The surface that the binder covers on this target is a mix of greasy and charged ground: aromatic residues and prolines lie among lysines, arginines and glutamates, and an exposed strand edge offers its backbone for pairing. The target is the Hint domain-containing protein from the Parcubacteria group, and the binder is a minibinder of 79 residues. Hint domains are best known from inteins and hedgehog proteins, which process themselves.

Target sequence: MKNYEQEKEPHFVDLFSPEMESRLRAEGKMYSRKIEPIRGAEHVTKPTIVETRLPDGTVESIEEAKAGDWIITGSKGERFVFTDKKFHDLYIADTLGGWIPRNRRVVALHNPFRKAVKIQAPWGTPEKLAYQEGSEKAIFVAEVAPDGTLTKDRYIIGDNEMLLNNYELIP
Starting binder sequence: MLSRRERRVLRRVLRELRDYFRYQGSPPRASARLALDEVERERDGDGDSYRFRFRTRDGWRIDARLDDDTLTIRSRPLR

Co-folded model of the target and the binder:
Amino acid sequence: MKNYEQEKEPHFVDLFSPEMESRLRAEGKMYSRKIEPIRGAEHVTKPTIVETRLPDGTVESIEEAKAGDWIITGSKGERFVFTDKKFHDLYIADTLGGWIPRNRRVVALHNPFRKAVKIQAPWGTPEKLAYQEGSEKAIFVAEVAPDGTLTKDRYIIGDNEMLLNNYELIP
Amino acid sequence: MLSRRERRVLRRVLRELRDYFRYQGSPPRASARLALDEVERERDGDGDSYRFRFRTRDGWRIDARLDDDTLTIRSRPLR
Repeated sequence: MKNYEQEKEPHFVDLFSPEMESRLRAEGKMYSRKIEPIRGAEHVTKPTIVETRLPDGTVESIEEAKAGDWIITGSKGERFVFTDKKFHDLYIADTLGGWIPRNRRVVALHNPFRKAVKIQAPWGTPEKLAYQEGSEKAIFVAEVAPDGTLTKDRYIIGDNEMLLNNYELIP
Repeated sequence: MLSRRERRVLRRVLRELRDYFRYQGSPPRASARLALDEVERERDGDGDSYRFRFRTRDGWRIDARLDDDTLTIRSRPLR
């Protein structure tokens, strides 16, 4: 059963291998993430309903924000829900009120394999696996902890244009 | 145009894409601006397989393939 899939499968890359860890650190470049500013954030104390639209324009789901979650109002008024952990991963309180994006750093490395690649994505679980694929122009990314170590959040960005749209090179 | 089953699967895919977009810098607003161009459903004898093709307003194609609970995401420019 694997013969057909092997013929069509991109090159699998283990971003946690010693080889890739070394390449990320030696050849990668540091960027800061461009996290979109928000108008406001509400820490939820009791279940609250937040409406979601599907891409075809219909209102198909109602998302419940649980106690402890955050309801975020984006710069264009859009509303969405983060868990407490995810909210604080991205935003920090401003001393003058409100919330500002954290300064999050990543290391980015252009795909050195000159072929399509596939990785295990950081949002998967053993029960619900997730993968990303990229072309030969893809960018491997690893997030950087405050102490300078590479975290387990490692993923692909589609190409250099997408990288520069969402990340800023740290000289 | 989507069947009820396709809409249920789509909702799941969109929830998972929120994590993908989070890693791309502007995930919630980007997901709200997706347009669904195609959906393909493949034989479900050994498990359900769905392919969703989206485009963003800023010129990207996002392909999401769901094979039996395994989600694979690929993005590329439309041009």

Everything here is computed, not measured: the structures are models, and each verdict on binding is a prediction read from the model's own view of the interface.

In the starting design, helix 1 of the binder lies across the target. Its Tyr23 is the most deeply engaged residue, packing on target Pro122, Trp123, Asp153 and Tyr155. Binder strand 4 pairs backbone to backbone with target Leu129, Tyr131 and Glu133. Binder Arg74, on that strand, forms a salt bridge with target Glu133. In each round, mutations are made in the incumbent, the best design so far, and are kept only if the result is predicted to be better.

Q: Binder Arg18 sits on helix 1 and forms a salt bridge with target Glu63. What does R18N do?

A: R18N is predicted to be neutral, so the incumbent stays. The arginine's salt bridge disappears, and the shorter Asn18 only grazes Glu63. Asparagine is polar but carries no charge, so it cannot replace the ion pair. The likely inference is that this one salt bridge adds little to the predicted binding.

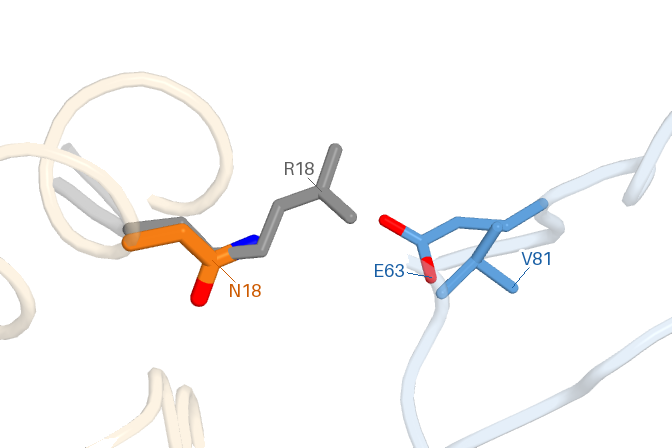
R18N on binder helix 1, near target Glu63 and Val81, with the old side chain in gray, the new one in orange and target residues in blue. Each close-up shows one of several predicted models, with close polar atoms joined by dashes; a bond that most other predictions lack is treated as absent in the text.

Q: Tyr23 packs among target Pro122, Trp123, Asp153 and Tyr155, and also hydrogen-bonds to Asp153. Glu40, on binder strand 1, has no steady target contact. What happens with Y23F/E40L?

A: Y23F/E40L is a poorer predicted binder than the incumbent, and neither mutation is kept. The model does not settle on a trustworthy arrangement, so the new contacts cannot be read. Phenylalanine keeps the ring but lacks the hydroxyl, while E40L swaps a charge for a greasy side chain. Either change, or both, could be responsible.

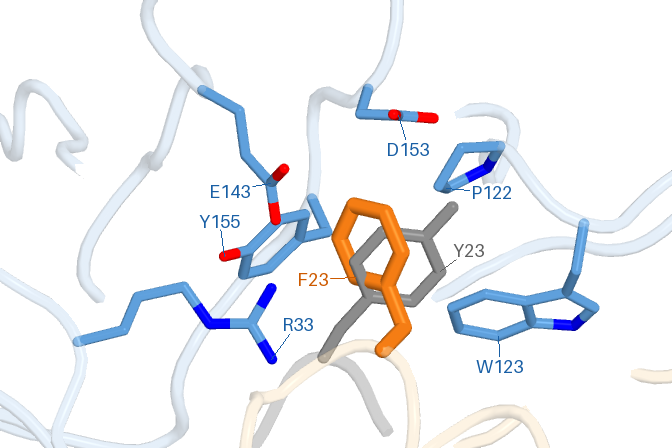
Y23F laid onto the earlier design's pose, near target Arg33, Pro122, Trp123, Glu143, Asp153 and Tyr155.

Q: Now Tyr23 becomes histidine, and Ser26, a loop residue that lightly touches target Lys34 and Glu36, becomes aspartate. How does Y23H/S26D fare?

A: Y23H/S26D is predicted to be strongly deleterious, and the incumbent is unchanged. Again the modelled complex is too uncertain to show what replaces the tyrosine's packing and its hydrogen bond to Asp153. Histidine is smaller and more polar than tyrosine, which may suit this largely aromatic site less well. The added negative charge at position 26 may matter too, and the pair cannot be separated.

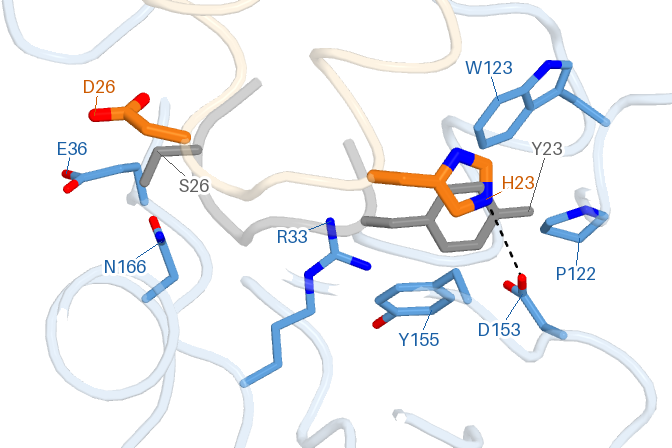
Y23H/S26D, near target Arg33, Glu36, Pro122, Trp123, Asp153, Tyr155 and Asn166.

Q: Arg7 and Leu14 are both on helix 1, and neither has a steady contact with the target. Does R7A/L14F change anything?

A: It does: R7A/L14F is less likely to bind, by the model, and the incumbent holds. One mutation removes a positive charge and the other adds a bulkier, aromatic side chain. With no dependable pose for the double mutant, the contacts do not explain the loss, nor do they say which mutation causes it.

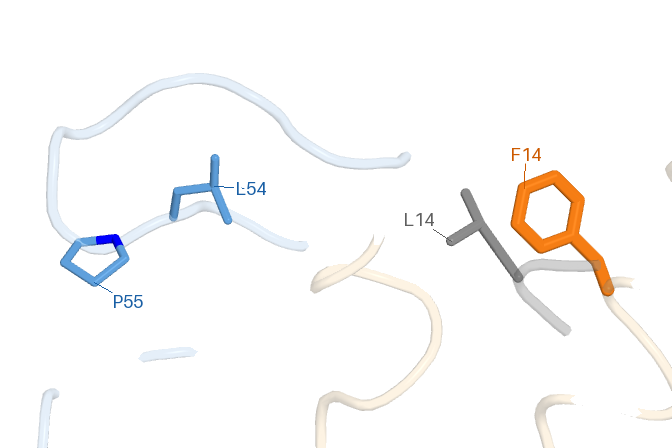
L14F on binder helix 1, near target Leu54 and Pro55.

Q: Glu16, on helix 1, forms a salt bridge with target Lys128. Aspartate has the same charge on a shorter side chain. What does E16D do?

A: E16D is predicted to be beneficial, and it is carried forward. Oddly, the salt bridge to Lys128 is lost, and Asp16 makes only slight contact with target Trp123. Elsewhere, binder Arg18 now packs on target Phe80, and binder Trp60 on Gly158. These small gains may contribute, but the contacts at position 16 itself do not account for the improvement.

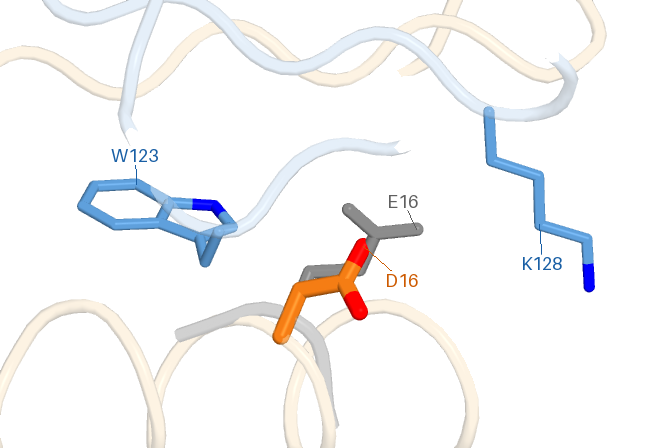
E16D on binder helix 1, near target Trp123 and Lys128.

Q: With Asp16 in the incumbent, what if that residue becomes serine, which is small and polar but uncharged?

A: D16S is a predicted loss, so Asp16 stays. Before and after, the side chain does no more than brush target Trp123, so the listed contacts hardly differ. What does differ is the charge. One plausible inference is that a negative side chain suits this neighborhood, where target Lys128 is positive, even without a formed salt bridge.

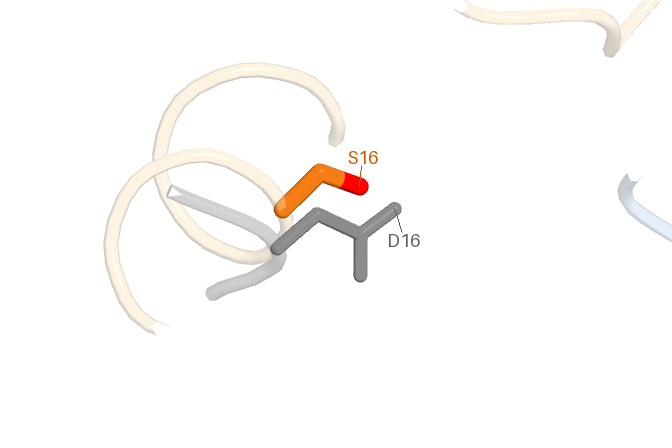
D16S on binder helix 1, with no target residue close enough to be drawn.

Q: Tyr23 is tested alone this time. Can Y23W, with a larger aromatic ring system, fill the same place?

A: Y23W is predicted to be severely damaging, and Tyr23 remains. Trp23 still packs on target Pro122, Trp123, Asp153 and Tyr155, but the hydrogen bond to Asp153 is gone, and the backbone hydrogen bond moves from target Tyr167 to Tyr155. Binder Asp19 also loses its salt bridge with target Lys86. The larger side chain may simply fit poorly here, since being aromatic is evidently not enough.

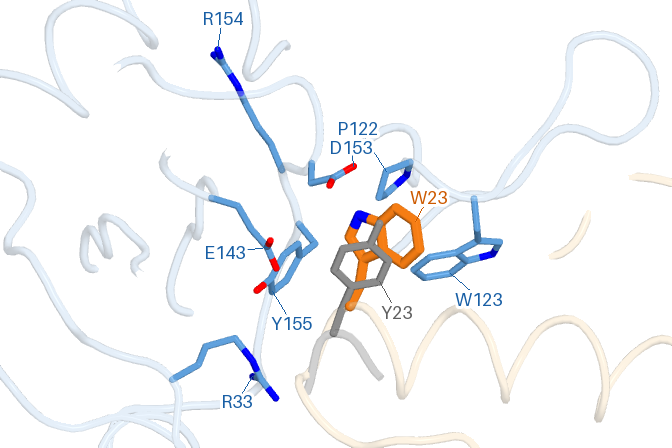
Y23W on binder helix 1, near target Arg33, Pro122, Trp123, Glu143, Asp153, Arg154 and Tyr155.

Q: Tyr20, also on helix 1, packs on target Trp123 and Gln132. What does the aliphatic side chain of Y20L do there?

A: Y20L is a poorer predicted binder, so the tyrosine is retained. Leu20 still packs on Trp123 but no longer on Gln132. Binder Gln24 also loses its backbone hydrogen bond to target Asn166. Leucine is smaller and has no aromatic ring, so reduced coverage is a reasonable inference in this version of the binder.

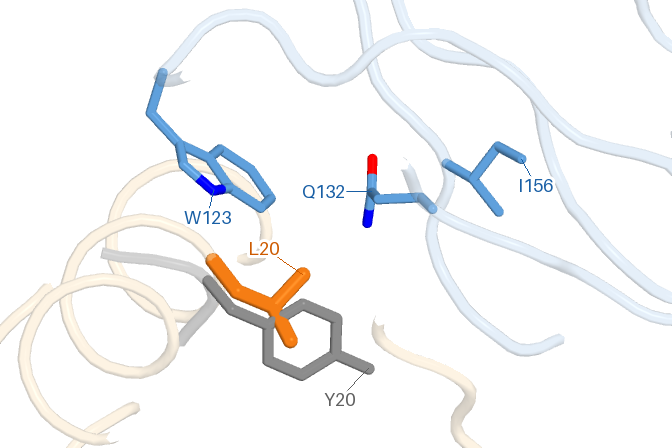
Y20L on binder helix 1, near target Trp123, Gln132 and Ile156.

Q: Ala32 lies in a binder loop without steady contact to the target. Does A32S matter?

A: A32S is predicted to be tolerated, with no real change, and the incumbent keeps its alanine. Serine makes no steady contact either. Two contacts elsewhere drop out, namely binder Arg18 packing on target Phe80 and the salt bridge between binder Asp19 and target Lys86, yet the prediction barely moves. The swap is small and away from the target, which fits a neutral result.

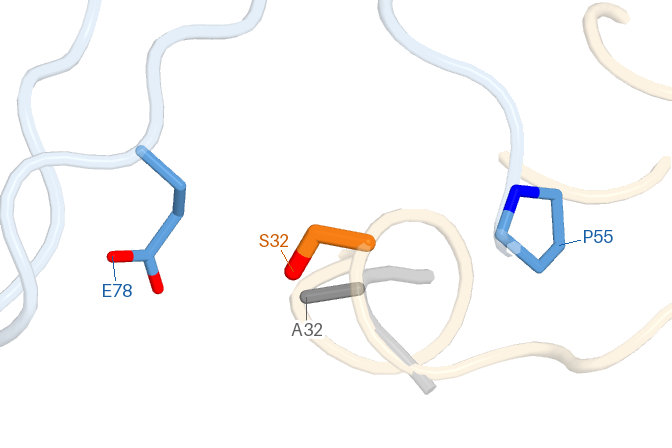
A32S in a binder loop, near target Pro55 and Glu78.

Q: What if Tyr23 gives way to a short, negatively charged side chain, in Y23D?

A: Y23D is predicted to be highly damaging, and Tyr23 stays once more. The model offers no reliable pose, so only the old contacts can be described: packing on Pro122, Trp123, Asp153 and Tyr155, plus the hydrogen bond to Asp153. Aspartate has no ring to pack, and its negative charge would be expected to sit badly near the target's own Asp153.

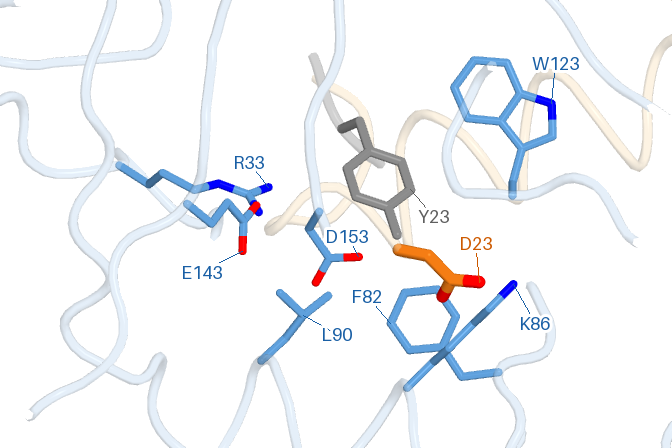
Y23D laid onto the earlier design's pose, near target Arg33, Phe82, Lys86, Leu90, Trp123, Glu143 and Asp153.

Q: Binder Arg22, on helix 1, packs on target Phe82, Lys86 and Leu90, with its positive charge close to that of Lys86. Ser26 only skims the target. What follows from R22W/S26R?

A: R22W/S26R is predicted to be advantageous, and both mutations are carried forward. Trp22 keeps the backbone hydrogen bond to target Arg33 and packs on Arg33, Phe82, Lys86 and Leu90, while Arg26 now packs on target Met162. The whole pose also shifts. Replacing a like charge near Lys86 with a broad aromatic side chain may help, but the round does not separate the two mutations.

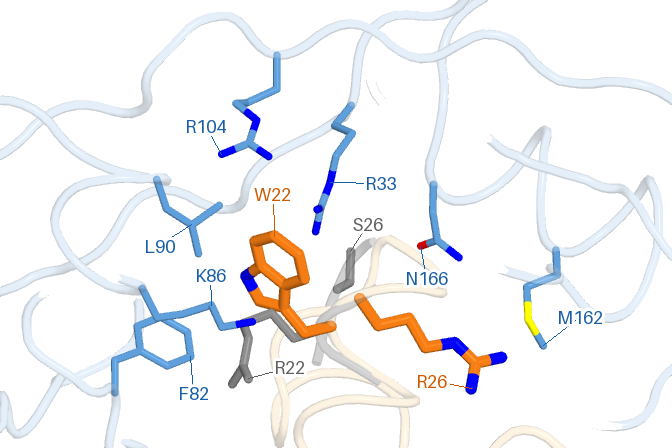
R22W/S26R, near target Arg33, Phe82, Lys86, Leu90, Arg104, Met162 and Asn166.

Q: In this new incumbent, Y23F is made on its own. Does losing only the hydroxyl matter?

A: By the model, Y23F is neutral, and the incumbent keeps its tyrosine. Phe23 packs on the same target residues, Pro122, Trp123, Asp153 and Tyr155. It gives up the hydrogen bond to Asp153, while its backbone bonds to both Tyr155 and Tyr167. The inference is that the ring matters more here than the hydroxyl.

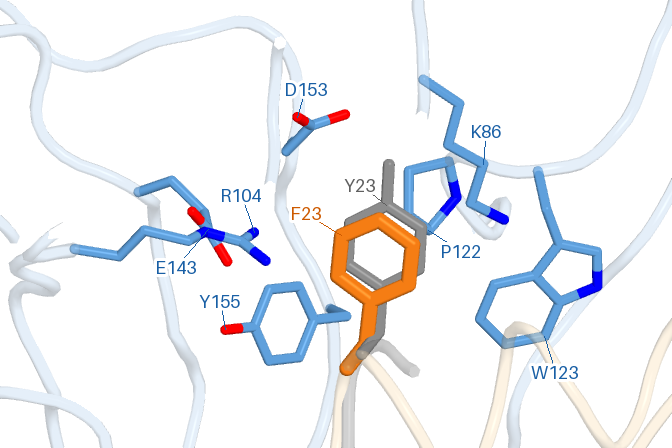
Y23F on binder helix 1, near target Lys86, Arg104, Pro122, Trp123, Glu143, Asp153 and Tyr155.

Q: Next, Tyr23 becomes the flexible, non-aromatic methionine, and loop residue Arg29, which lightly touches target Phe80, becomes serine. How does Y23M/R29S do?

A: Y23M/R29S is predicted to be deleterious and is not kept. Met23 still packs on Pro122, Trp123, Asp153 and Tyr155, but without the hydrogen bond to Asp153. Ser29 packs on target Glu78, and binder Gln24 loses its backbone hydrogen bond to target Asn166. Loss of the aromatic ring may be part of the reason, though R29S could also contribute.

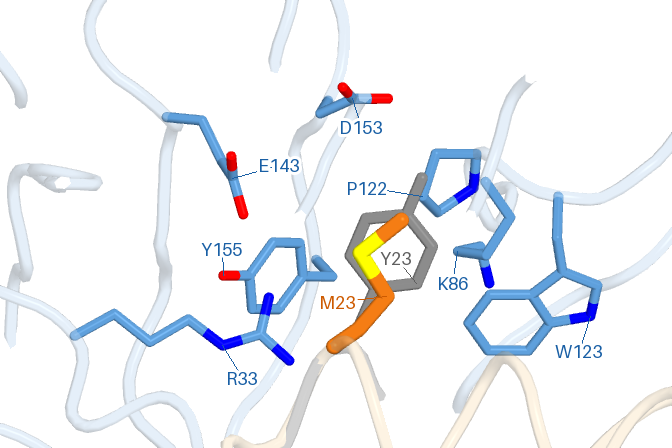
Y23M on binder helix 1, near target Arg33, Lys86, Pro122, Trp123, Glu143, Asp153 and Tyr155.

Q: Two aromatic side chains on helix 1 change together in Y20H/W22Q. What is the effect?

A: Y20H/W22Q makes no appreciable difference to predicted binding, so the incumbent stands. His20 packs on target Trp123 and Gln132, as Tyr20 does, and adds a hydrogen bond to Gln132. Gln22 keeps the backbone bond to target Arg33 but packs only on Phe82, giving up Arg33, Lys86 and Leu90. A gain at one position may offset a loss at the other, but only the pair is tested.

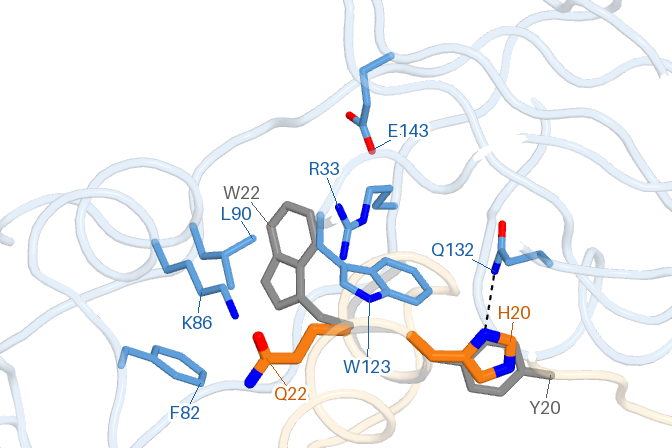
Y20H/W22Q, near target Arg33, Phe82, Lys86, Leu90, Trp123, Gln132 and Glu143.

Q: Binder Ser31 and Arg33 share a loop. Ser31 has no steady target contact, while Arg33 forms a salt bridge with target Glu60. What does S31G/R33D bring?

A: S31G/R33D is a predicted gain, and both mutations join the incumbent. Asp33 reverses the charge and finds a new partner, forming a salt bridge with target Lys76, while Gly31 comes just within reach of target Arg53 and Pro55. The pose shifts, and Trp22 gains a hydrogen bond to target Tyr91 but no longer packs on Phe82. One ion pair replaces another, so the improvement probably owes something to the new pose, and neither mutation can claim it.

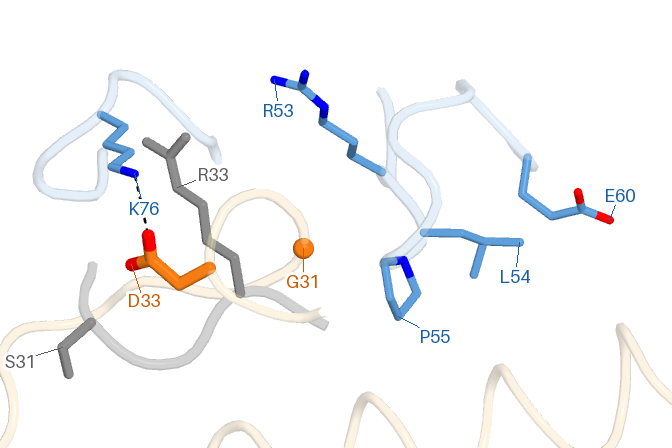
S31G/R33D in a binder loop, near target Arg53, Leu54, Pro55, Glu60 and Lys76.

Q: Asp19, on helix 1, forms a salt bridge with target Lys86 and packs on Trp123. What if it loses its charge while Tyr23 becomes leucine, in D19N/Y23L?

A: D19N/Y23L is far less likely to bind, by the model, and is dropped. Asn19 replaces the salt bridge with a hydrogen bond to Lys86 and still packs on Trp123. Leu23 packs on the tyrosine's old neighbors but loses the hydrogen bond to Asp153 and the backbone one to Tyr167. Losing the charge at 19 and the ring at 23 may both hurt, and their shares are unknown.

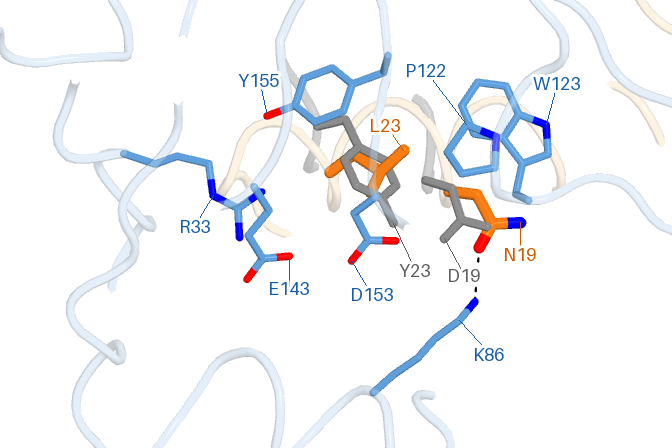
D19N/Y23L on binder helix 1, near target Arg33, Lys86, Pro122, Trp123, Glu143, Asp153 and Tyr155.

Q: Y20L returns, now in the updated incumbent, where Tyr20 packs on target Trp123. Is the outcome the same as before?

A: No: this time Y20L is predicted to be tolerated, about level with the incumbent, which keeps Tyr20. Leu20 packs on both Trp123 and Gln132. Binder Arg12 gains a hydrogen bond to the backbone of target Lys128, while Asp16 loses its hydrogen bond to Trp123. Either greasy side chain seems able to cover Trp123 here, so the cost of leucine depends on the surrounding design.

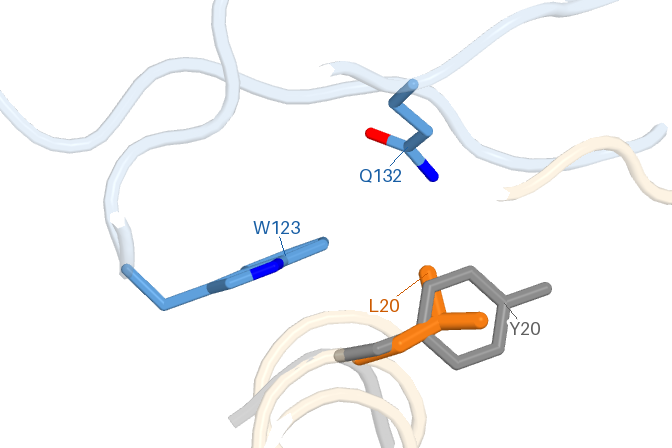
Y20L on binder helix 1, near target Trp123 and Gln132.

Q: Arg74, on binder strand 4, now forms a salt bridge with target Glu7 and packs on Glu133. What does the uncharged threonine of R74T do?

A: R74T is predicted to be damaging, and Arg74 stays. Thr74 packs on Glu133 and hydrogen-bonds to it, but the salt bridge with Glu7 is lost. Hydrogen bonds also vanish elsewhere, including the one between binder Trp22 and target Tyr91. A positive side chain plausibly suits a spot flanked by two glutamates better than a neutral one does.

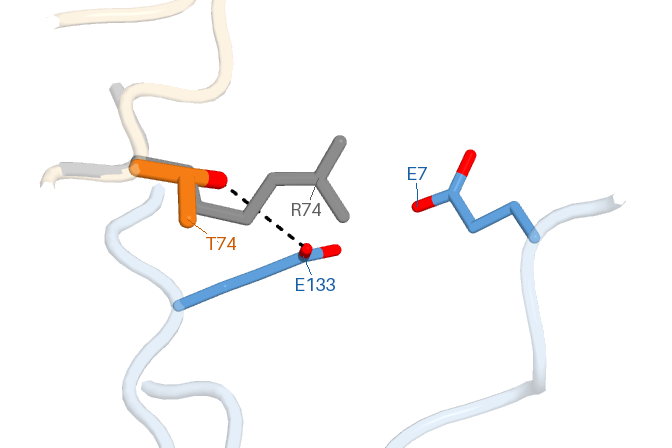
R74T on binder strand 4, near target Glu7 and Glu133.

The overall best is therefore the incumbent that carries E16D, R22W, S26R, S31G and R33D, and it is a far better predicted binder than the starting design.

Final binder sequence: MLSRRERRVLRRVLRDLRDYFWYQGRPPRAGADLALDEVERERDGDGDSYRFRFRTRDGWRIDARLDDDTLTIRSRPLR

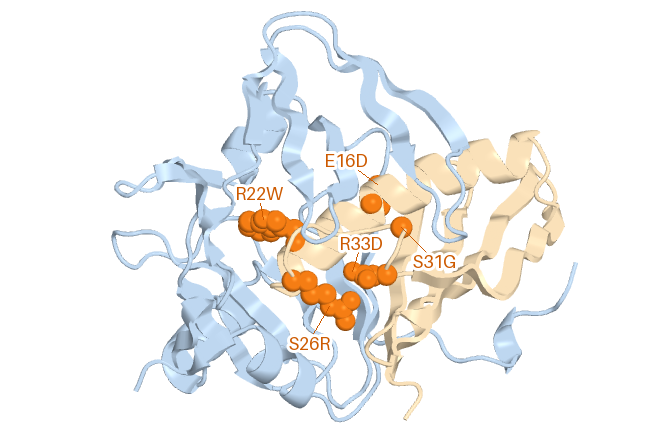
The whole final complex, with the target in pale blue, the binder in pale orange and the side chains that differ from the start as orange spheres.

What, then, does this target want from a binder? The predictions favor a helix that lays an aromatic side chain at position 23 against target Pro122, Trp123, Asp153 and Tyr155. Tyrosine serves well, and phenylalanine matches it when tested alone. Tryptophan and aspartate are each strongly disfavored alone; histidine, methionine and leucine also do poorly, though always alongside a second mutation.

Around that anchor, position 20 needs a side chain that covers target Trp123. Tyrosine is the safer choice, since leucine costs something in one setting and nothing in another. At position 16, aspartate is favored over both glutamate and serine. Asp19 faces target Lys86, where a negative charge makes sense, although its loss is tested only together with a change at 23. Tryptophan at 22 arrives in a favorable pair and packs on target Arg33, Leu90, Tyr91 and Pro101 in the final model, but glutamine there, paired with Y20H, is predicted to do about as well.

On the other side, strand 4 pairs with the target's backbone at Leu129, Tyr131 and Glu133, and an arginine at 74 answers the acidic Glu7 and Glu133. In the loop, an aspartate at 33 can meet target Lys76, with its benefit still tied to S31G and a shifted pose.

The predictions advise against oversized or non-aromatic replacements at 23, and against giving up charge at 16 or 74. They also caution against judging a mutation by one contact: losing the Arg18 salt bridge costs nothing, and E16D improves the prediction while losing another.